The target was methylated-DNA--protein-cysteine methyltransferase from Pseudomonadota.

Target sequence: MTLICSQRFSTPLGPMYVSATDQGVCLLEFARAERIERESRDLEKRLRARTVLRENEHTRQAAREIAEYFQGTRHAFDIALHTPGTDFQRRVWAELGTIPFGHTTHYQAMAERLGRPDAVRAVGAAIGSNRIAVVIPCHRVIGKDGSLTGYAGGMQRKDWLLAHERGETAPDREPGLFDAEREPQIVPADNGWAG

Starting nanobody, numbered sequentially along the chain: EVQLVESGGGLVQPGGSLTLSCAASGFTFSDYGMAWYRQAPGKKRELVAGVNTLGSAYYMDSVKGRFTISRDNAKNSVYLQMNSLRAEDTAVYYCAAIGYDDSGTFKNYWGQGTLVTVSS

Predicted structure:
């Protein structure tokens, strides 16, 4: 039985949760409880694993490198990743990894680079299924007109990340915008697990 | 065992040229996107160039027109042709592979690096 270790850590954009097997990070998300719960159950099925509230070497590294990213001292990550997906999802996520820090692209350009110029909606769906925020940089894909379009962590987090990467003054945010709404149940409630 | 072995680094004068090579083994090379990163002393590691599984290339702005990335799937190798070299190109250059292994698990792999020094 594979273990998924999971921990919470703070960022300027609110709490993040990171989960990892002994092979690497499989989940890294801003605090969106319903999404994290859904992804955690899916990862348990796909990886034949159980989640525990415990850090491991990968979750510690991810928290450290994300802190460095927000401080502006890190532009590329050394974090090992272990996240399953369909063949198409995997190709899209790998292509996202080619977008450098401080740069953006648009959905049609991504579809063209993937050899699927007719599949823009499917590319968008694969981008939205990314479980590894920031490190797989789905925030770097925007609309052709410059519109942010969507982001699983919320449009204001996307806007902040893009401004940060360009070296610009971060956009003002509404007070409390990034406060967690509720804590995700990373481990199922009937397990009684407290970590 | 996955290995990425960089070669071709060395000392070169400004305006000169150098070709870096990366030989890959231990994975299905054609399934991976390949990239070159660099890190100068006291600087952040940065992406220099990448090429996806379909041969589509991507470059950082400061190297566009001077550097060319290419891949040879038959030789399991990726190359970085560096022309018009400048002192600011001095760095350790790392080969990286991004993709999925035969089990369908997302992987990124790194080489040990090769030093490029551009000075008179």
């Amino acid at each position: 039985m594979t273990l998924i270790c999971s921990q919470r850590f703070s960022t300027p954009l609110g709490p993040m949760y990171v989960s990892a097997t002994d092979q690497g990070v499989c989940l890294l998300e801003f605090a969106r409880a319903e999404r994290i719960e859904r992804e955690s159950r899916d990862l348990e099925k796909r990886l034949r694993a159980r989640t525990v509230l415990r850090e491991n070497e990968h979750t510690r590294q991810a928290a450290r490198e994300i802190a460095e990213y927000f401080q502006g001292t890190r532009h590329a990550f050394d974090i090992a990743l272990h996240t399953p997906g369909t063949d198409f999802q995997r190709r899209v996520w790998a292509e996202l990894g080619t977008i450098p820090f401080g740069h953006t692209t648009h959905y049609q350009a991504m579809a063209e680079r993937l050899g699927r110029p007719d599949a823009v909606r499917a590319v968008g769906a694969a981008i939205g299924s990314n479980r590894i925020a920031v490190v797989i940089p789905c925030h770097r894909v925007i609309g052709k007109d410059g519109s942010l379009t969507g982001y699983a962590g919320g449009m204001q987090r996307k806007d902040w990340l893009l401004a940060h990467e360009r070296g610009e003054t971060a956009p003002d945010r509404e007070p409390g915008l990034f406060d967690a709404e509720r804590e995700p149940q990373i481990v199922p409630a009937d397990n009684g697990w407290a970590g | 065992e996955v290995q990425l072995v960089e070669s071709g680094g060395g000392l070169v004068q400004p305006g000169g040229s150098l070709t870096l090579s990366c030989a890959a083994s231990g994975f299905t090379f054609s399934d991976y996107g390949m990239a070159w990163y660099r890190q100068a002393p006291g600087k952040k590691r940065e992406l220099v160039a990448g090429v996806n599984t379909l041969g589509s290339a991507y470059y950082m702005d400061s190297v566009k027109g001077r550097f060319t990335i290419s891949r040879d799937n038959a030789k399991n190798s990726v190359y970085l042709q560096m022309n018009s070299l400048r002192a600011e190109d001095t760095a350790v250059y790392y080969c990286a592979a991004i993709g999925y292994d035969d089990s369908g698990t997302f992987k990124n792999y790194w080489g040990q690096g090769t030093l490029v020094t551009v000075s008179s």

All structures and binding effects here were computed, so they are plausible guesses rather than measurements.

When Y58H/N108T was introduced into the starting design, predicted binding weakened. The binder's Y58, in CDR2, had lain against target T98, I99 and P100, while N108, in CDR3, only grazed target residues 79 to 81. A smaller, more polar ring may have covered that patch less well, but the variant could not be placed reliably, and neither edit was tested alone.

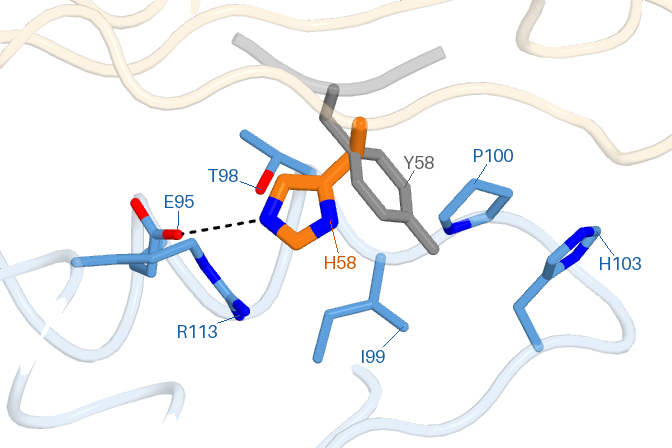
Y58H near target T98, I99 and P100, with the old side chain gray, the new one orange and target residues blue. Throughout, dashed lines are the polar contacts of just the one model drawn; some don't hold up in repeat predictions, and the text doesn't count them.

Once N52S/A57D was made, modelled recognition of the target deteriorated, and the starting design remained the running best. In CDR2, N52 had hydrogen-bonded to target E95 and the backbone of R113, and the A57 backbone had bonded to R113. No dependable pose emerged, but serine may have been too short to bridge those partners, and an acid near the arginine evidently brought no rescue.

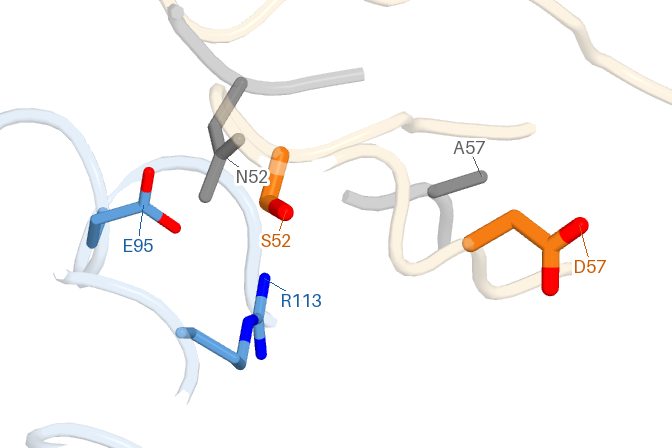
N52S/A57D beside target E95 and R113.

With A57T/G104L, predicted affinity rose, and this became the running best. T57 kept the backbone bond to target R113, while L104, in CDR3, merely brushed target T83. Framework D61 lost its hydrogen bond to target H103. These contacts did not explain the gain.

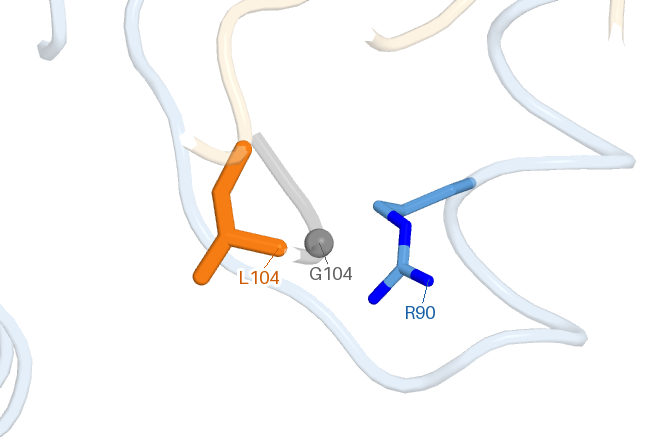
G104L near target R90.

The computed verdict on S56N/I98M was reduced binding, so the pair was dropped. S56, in CDR2, had rested against target R113 and hydrogen-bonded to its backbone, and I98, in CDR3, had touched target A94. The longer replacements may have fitted poorly against these helical residues, although the resulting pose was too uncertain to tell.

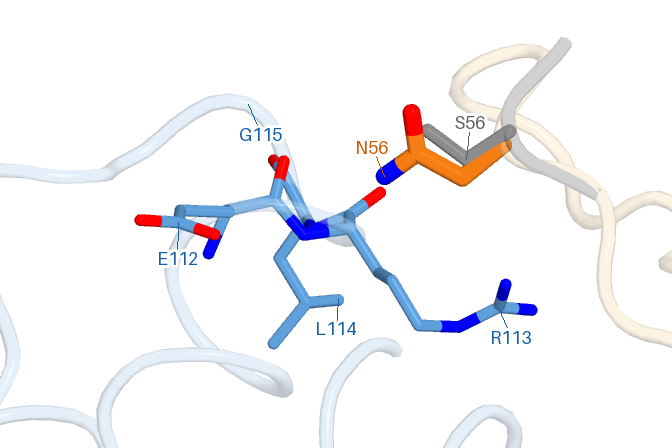
S56N, laid onto the earlier design's pose, beside target E112, R113, L114 and G115.

The T57A/L104D variant was predicted to associate about as readily as the running best, and was not kept. D104 formed a salt bridge with target R90, a backbone-to-backbone bond with T83 and a contact with P84, and the binder's Y100 and D61 gained hydrogen bonds. Meanwhile, A57 had no steady partner, and the binder's I98 and F106 lost contact with target A94 and W93, respectively. Gains and losses may have cancelled.

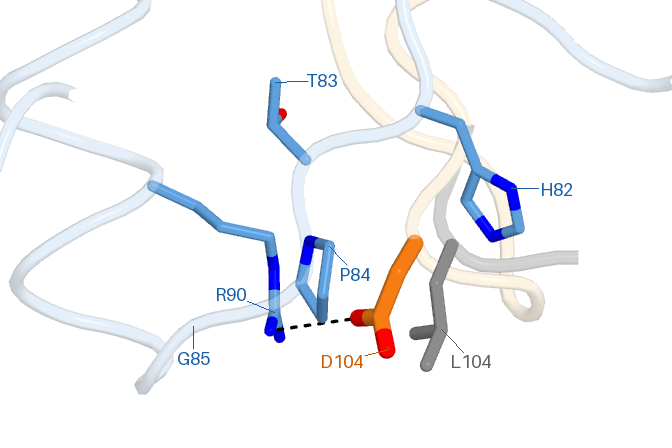
L104D among target H82, T83, P84 and R90.

L54H/S103F seemed to diminish predicted affinity sharply and was discarded. L54, in CDR2, had made a hydrophobic contact with target L114, whereas S103, in CDR3, had scarcely reached target H82. Histidine could have spoiled the leucine pairing, or phenylalanine could have crowded the loop. Without a credible pose, both remained possible.

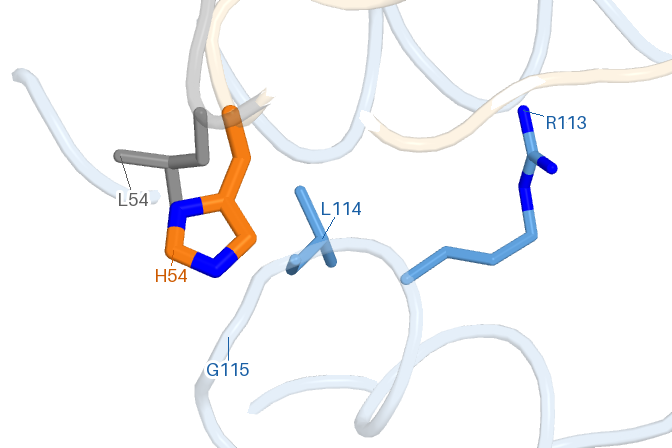
L54H beside target R113, L114 and G115.

When F106L alone was introduced into CDR3, predicted binding improved, and the edit was carried forward. Phenylalanine had sat against target L81, W93 and A94. Leucine nestled against L81, A94 and I136, and its backbone hydrogen-bonded to that of L81. The binder's Y100 and L104 also gained bonds to target T83, although I98 lost its contact with A94. The smaller hydrophobe probably let the loop settle close enough to pair backbones.

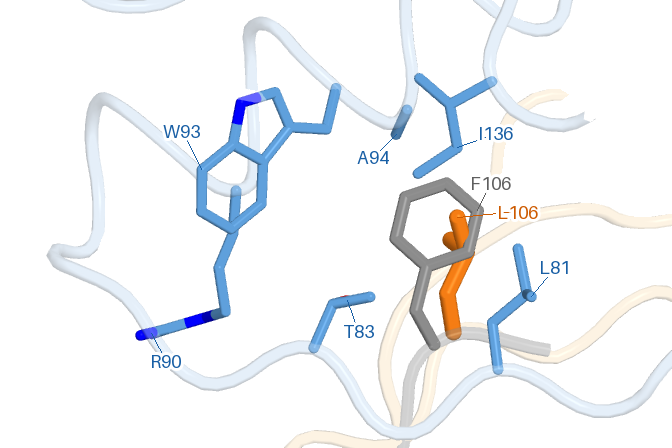
F106L among target L81, W93, A94 and I136.

Once S56D was made, modelled recognition continued essentially unaltered, and serine was retained. Aspartate leaned on target R113 as serine had, without forming a salt bridge. Elsewhere, framework W110 gained a hydrogen bond to target D78, while S103 lost one to target H82. The complementary charge apparently added little.

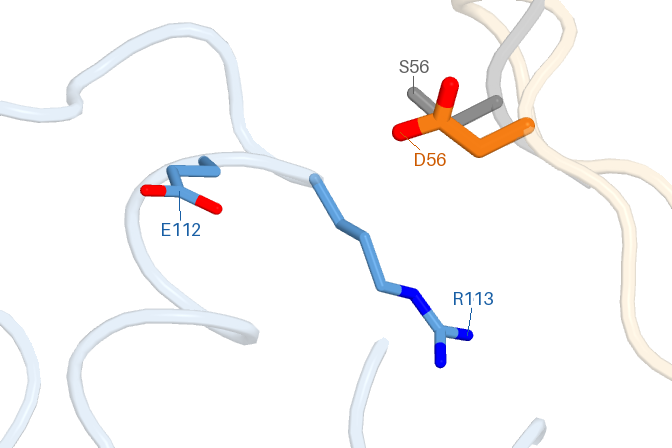
S56D beside target E112 and R113.

With G33Y/S103R, expected affinity rose, giving a new running best. In CDR1, G33 had lacked a steady partner, whereas tyrosine reached target T98. In CDR3, R103 kept the backbone bond to target H82 and added both packing and a hydrogen bond with Q23. Both larger side chains reached additional surface, so either or both could have contributed.

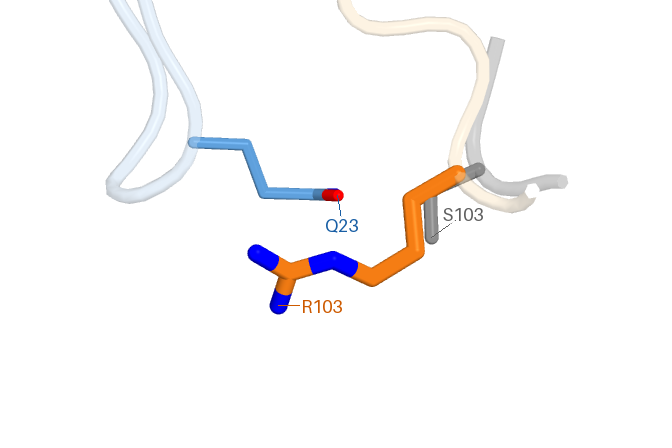
S103R beside target Q23.

The computed verdict on the reversion L106F was greatly reduced binding, so leucine stayed. L106 had paired backbones with target L81 and fitted against L81, A94 and I136, but with phenylalanine no reliable pose remained. Earlier designs had accommodated this ring, which suggested that the edited binder had come to depend on the closer fit of leucine.

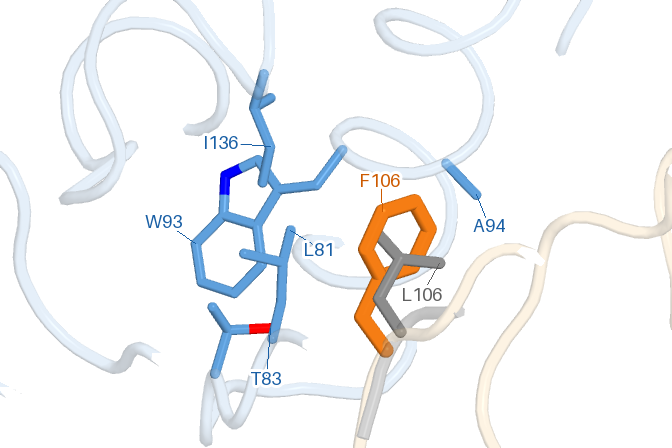
L106F among target L81, W93, A94 and I136.

The S56D/N108P variant was predicted to bind about as readily as the running best, which stayed in place. D56 again lay against target R113. Proline exchanged the hydrogen bond from N108 to the target's F77 backbone for packing against D78, and framework K44 gained a bond to the target's G72 backbone. It looked like an even trade.

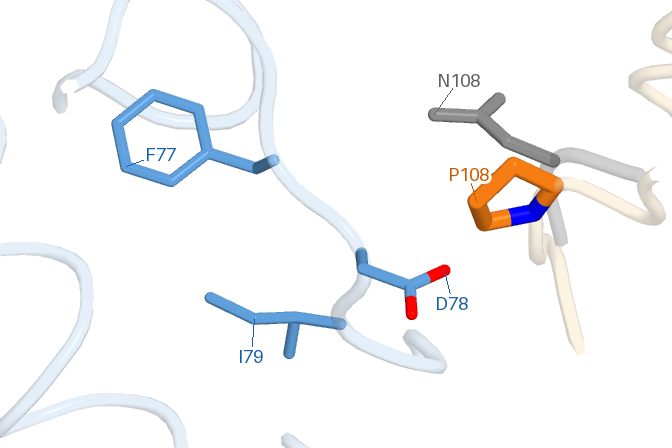
N108P beside target F77, D78 and I79.

R103Y/L106Q appeared to cut modelled affinity severely and was set aside. The edits removed the arginine that had bonded to target Q23 and put a polar amide where leucine had met target L81, A94 and I136. Burying that amide would probably have been costly, but the pose was uncertain and the two effects could not be separated.

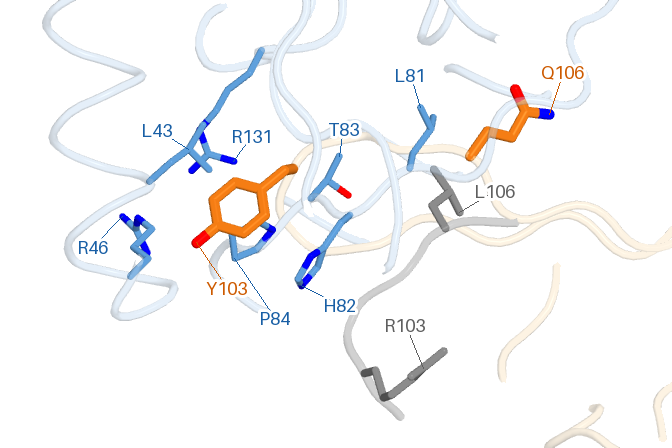
R103Y/L106Q, laid onto the earlier design's pose, with target residues including L81, H82, T83 and P84.

When Y33G/Y100F was introduced, predicted binding weakened greatly, and both tyrosines were retained. Glycine gave up the contact with target T98. F100, in CDR3, still lay against target T83, R90 and A94 but, lacking the hydroxyl, lost the hydrogen bond to T83. Either loss could have mattered, though the drop was large for such modest changes in contact.

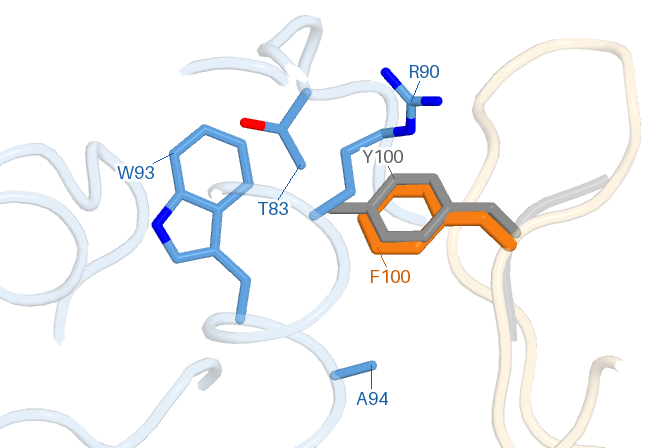
Y100F among target T83, R90, W93 and A94.

Once Y33L/S56D was made, computed recognition deteriorated, and the pair was not kept. L33 touched target E95 as well as T98, and D56 stayed against R113. Since S56D alone had been neutral earlier, suspicion fell on Y33L. A broad ring with a polar tip perhaps suited this polar surface better than an aliphatic chain.

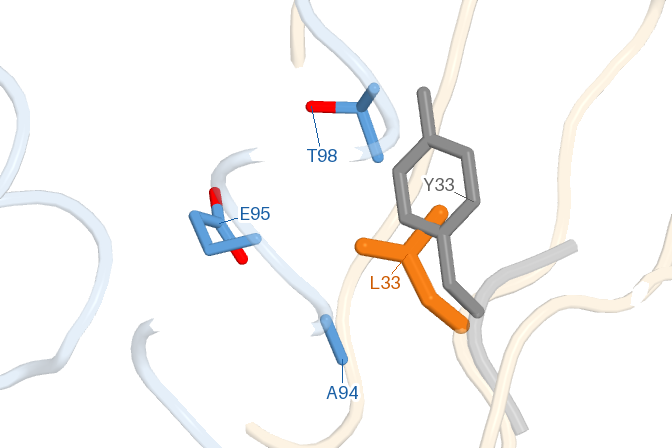
Y33L beside target A94, E95 and T98.

With L104G/T105V, predicted affinity rose, and both CDR3 edits were kept. T105 had only skimmed target Q23, L81 and H82, whereas valine, similar in shape but nonpolar, settled against H82. G104 surrendered leucine's backbone bond to target T83 and its contacts with P84 and R90. Better packing by valine or extra backbone freedom from glycine may have outweighed those losses.

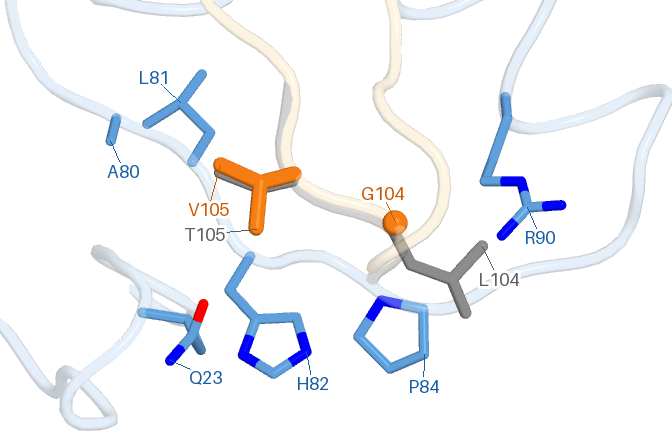
L104G/T105V near target Q23, L81, H82, P84 and R90.

That design was the overall best and was predicted to bind far better than the start, with a confidently modelled interface. It carried G33Y/A57T/S103R/T105V/F106L, position 104 having returned to glycine.

Final sequence: EVQLVESGGGLVQPGGSLTLSCAASGFTFSDYYMAWYRQAPGKKRELVAGVNTLGSTYYMDSVKGRFTISRDNAKNSVYLQMNSLRAEDTAVYYCAAIGYDDRGVLKNYWGQGTLVTVSS

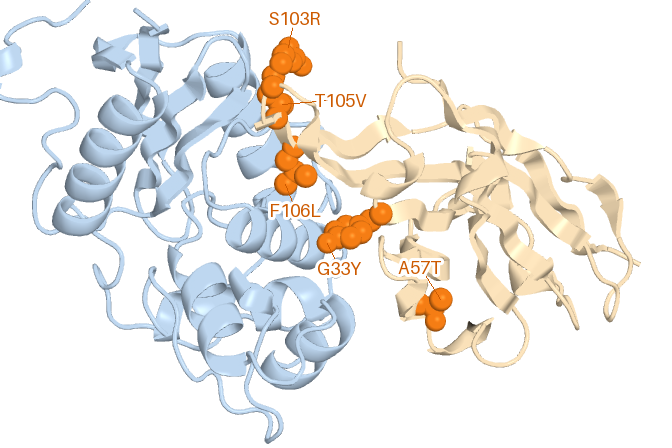
The whole final complex, with the target pale blue, the binder pale orange and side chains that differ from the start as orange spheres.

Taken together, the predictions favored a CDR3 lying closely along the target loop around L81 and H82. The clearest preference was for leucine at binder position 106, touching target L81 and A94 and pairing backbones with L81. Evidence from paired edits supported tyrosine at 33 against target T98, tyrosine at 100 against R90 and A94, a long hydrogen-bond donor such as arginine at 103 for Q23, and a small hydrophobe at 105 for H82.

In CDR2, they favored keeping N52 for target E95 and R113, L54 for L114, and Y58 for P100 and H103. Framework K44, L47 and W110 also contributed contacts but were never varied. Binder positions 57 and 104 accepted more than one residue, and aspartate at 56 brought no predicted gain. The changes to avoid were phenylalanine at 106 and, less certainly, a polar residue there, replacement of the interface tyrosines, and disturbance of N52 or L54.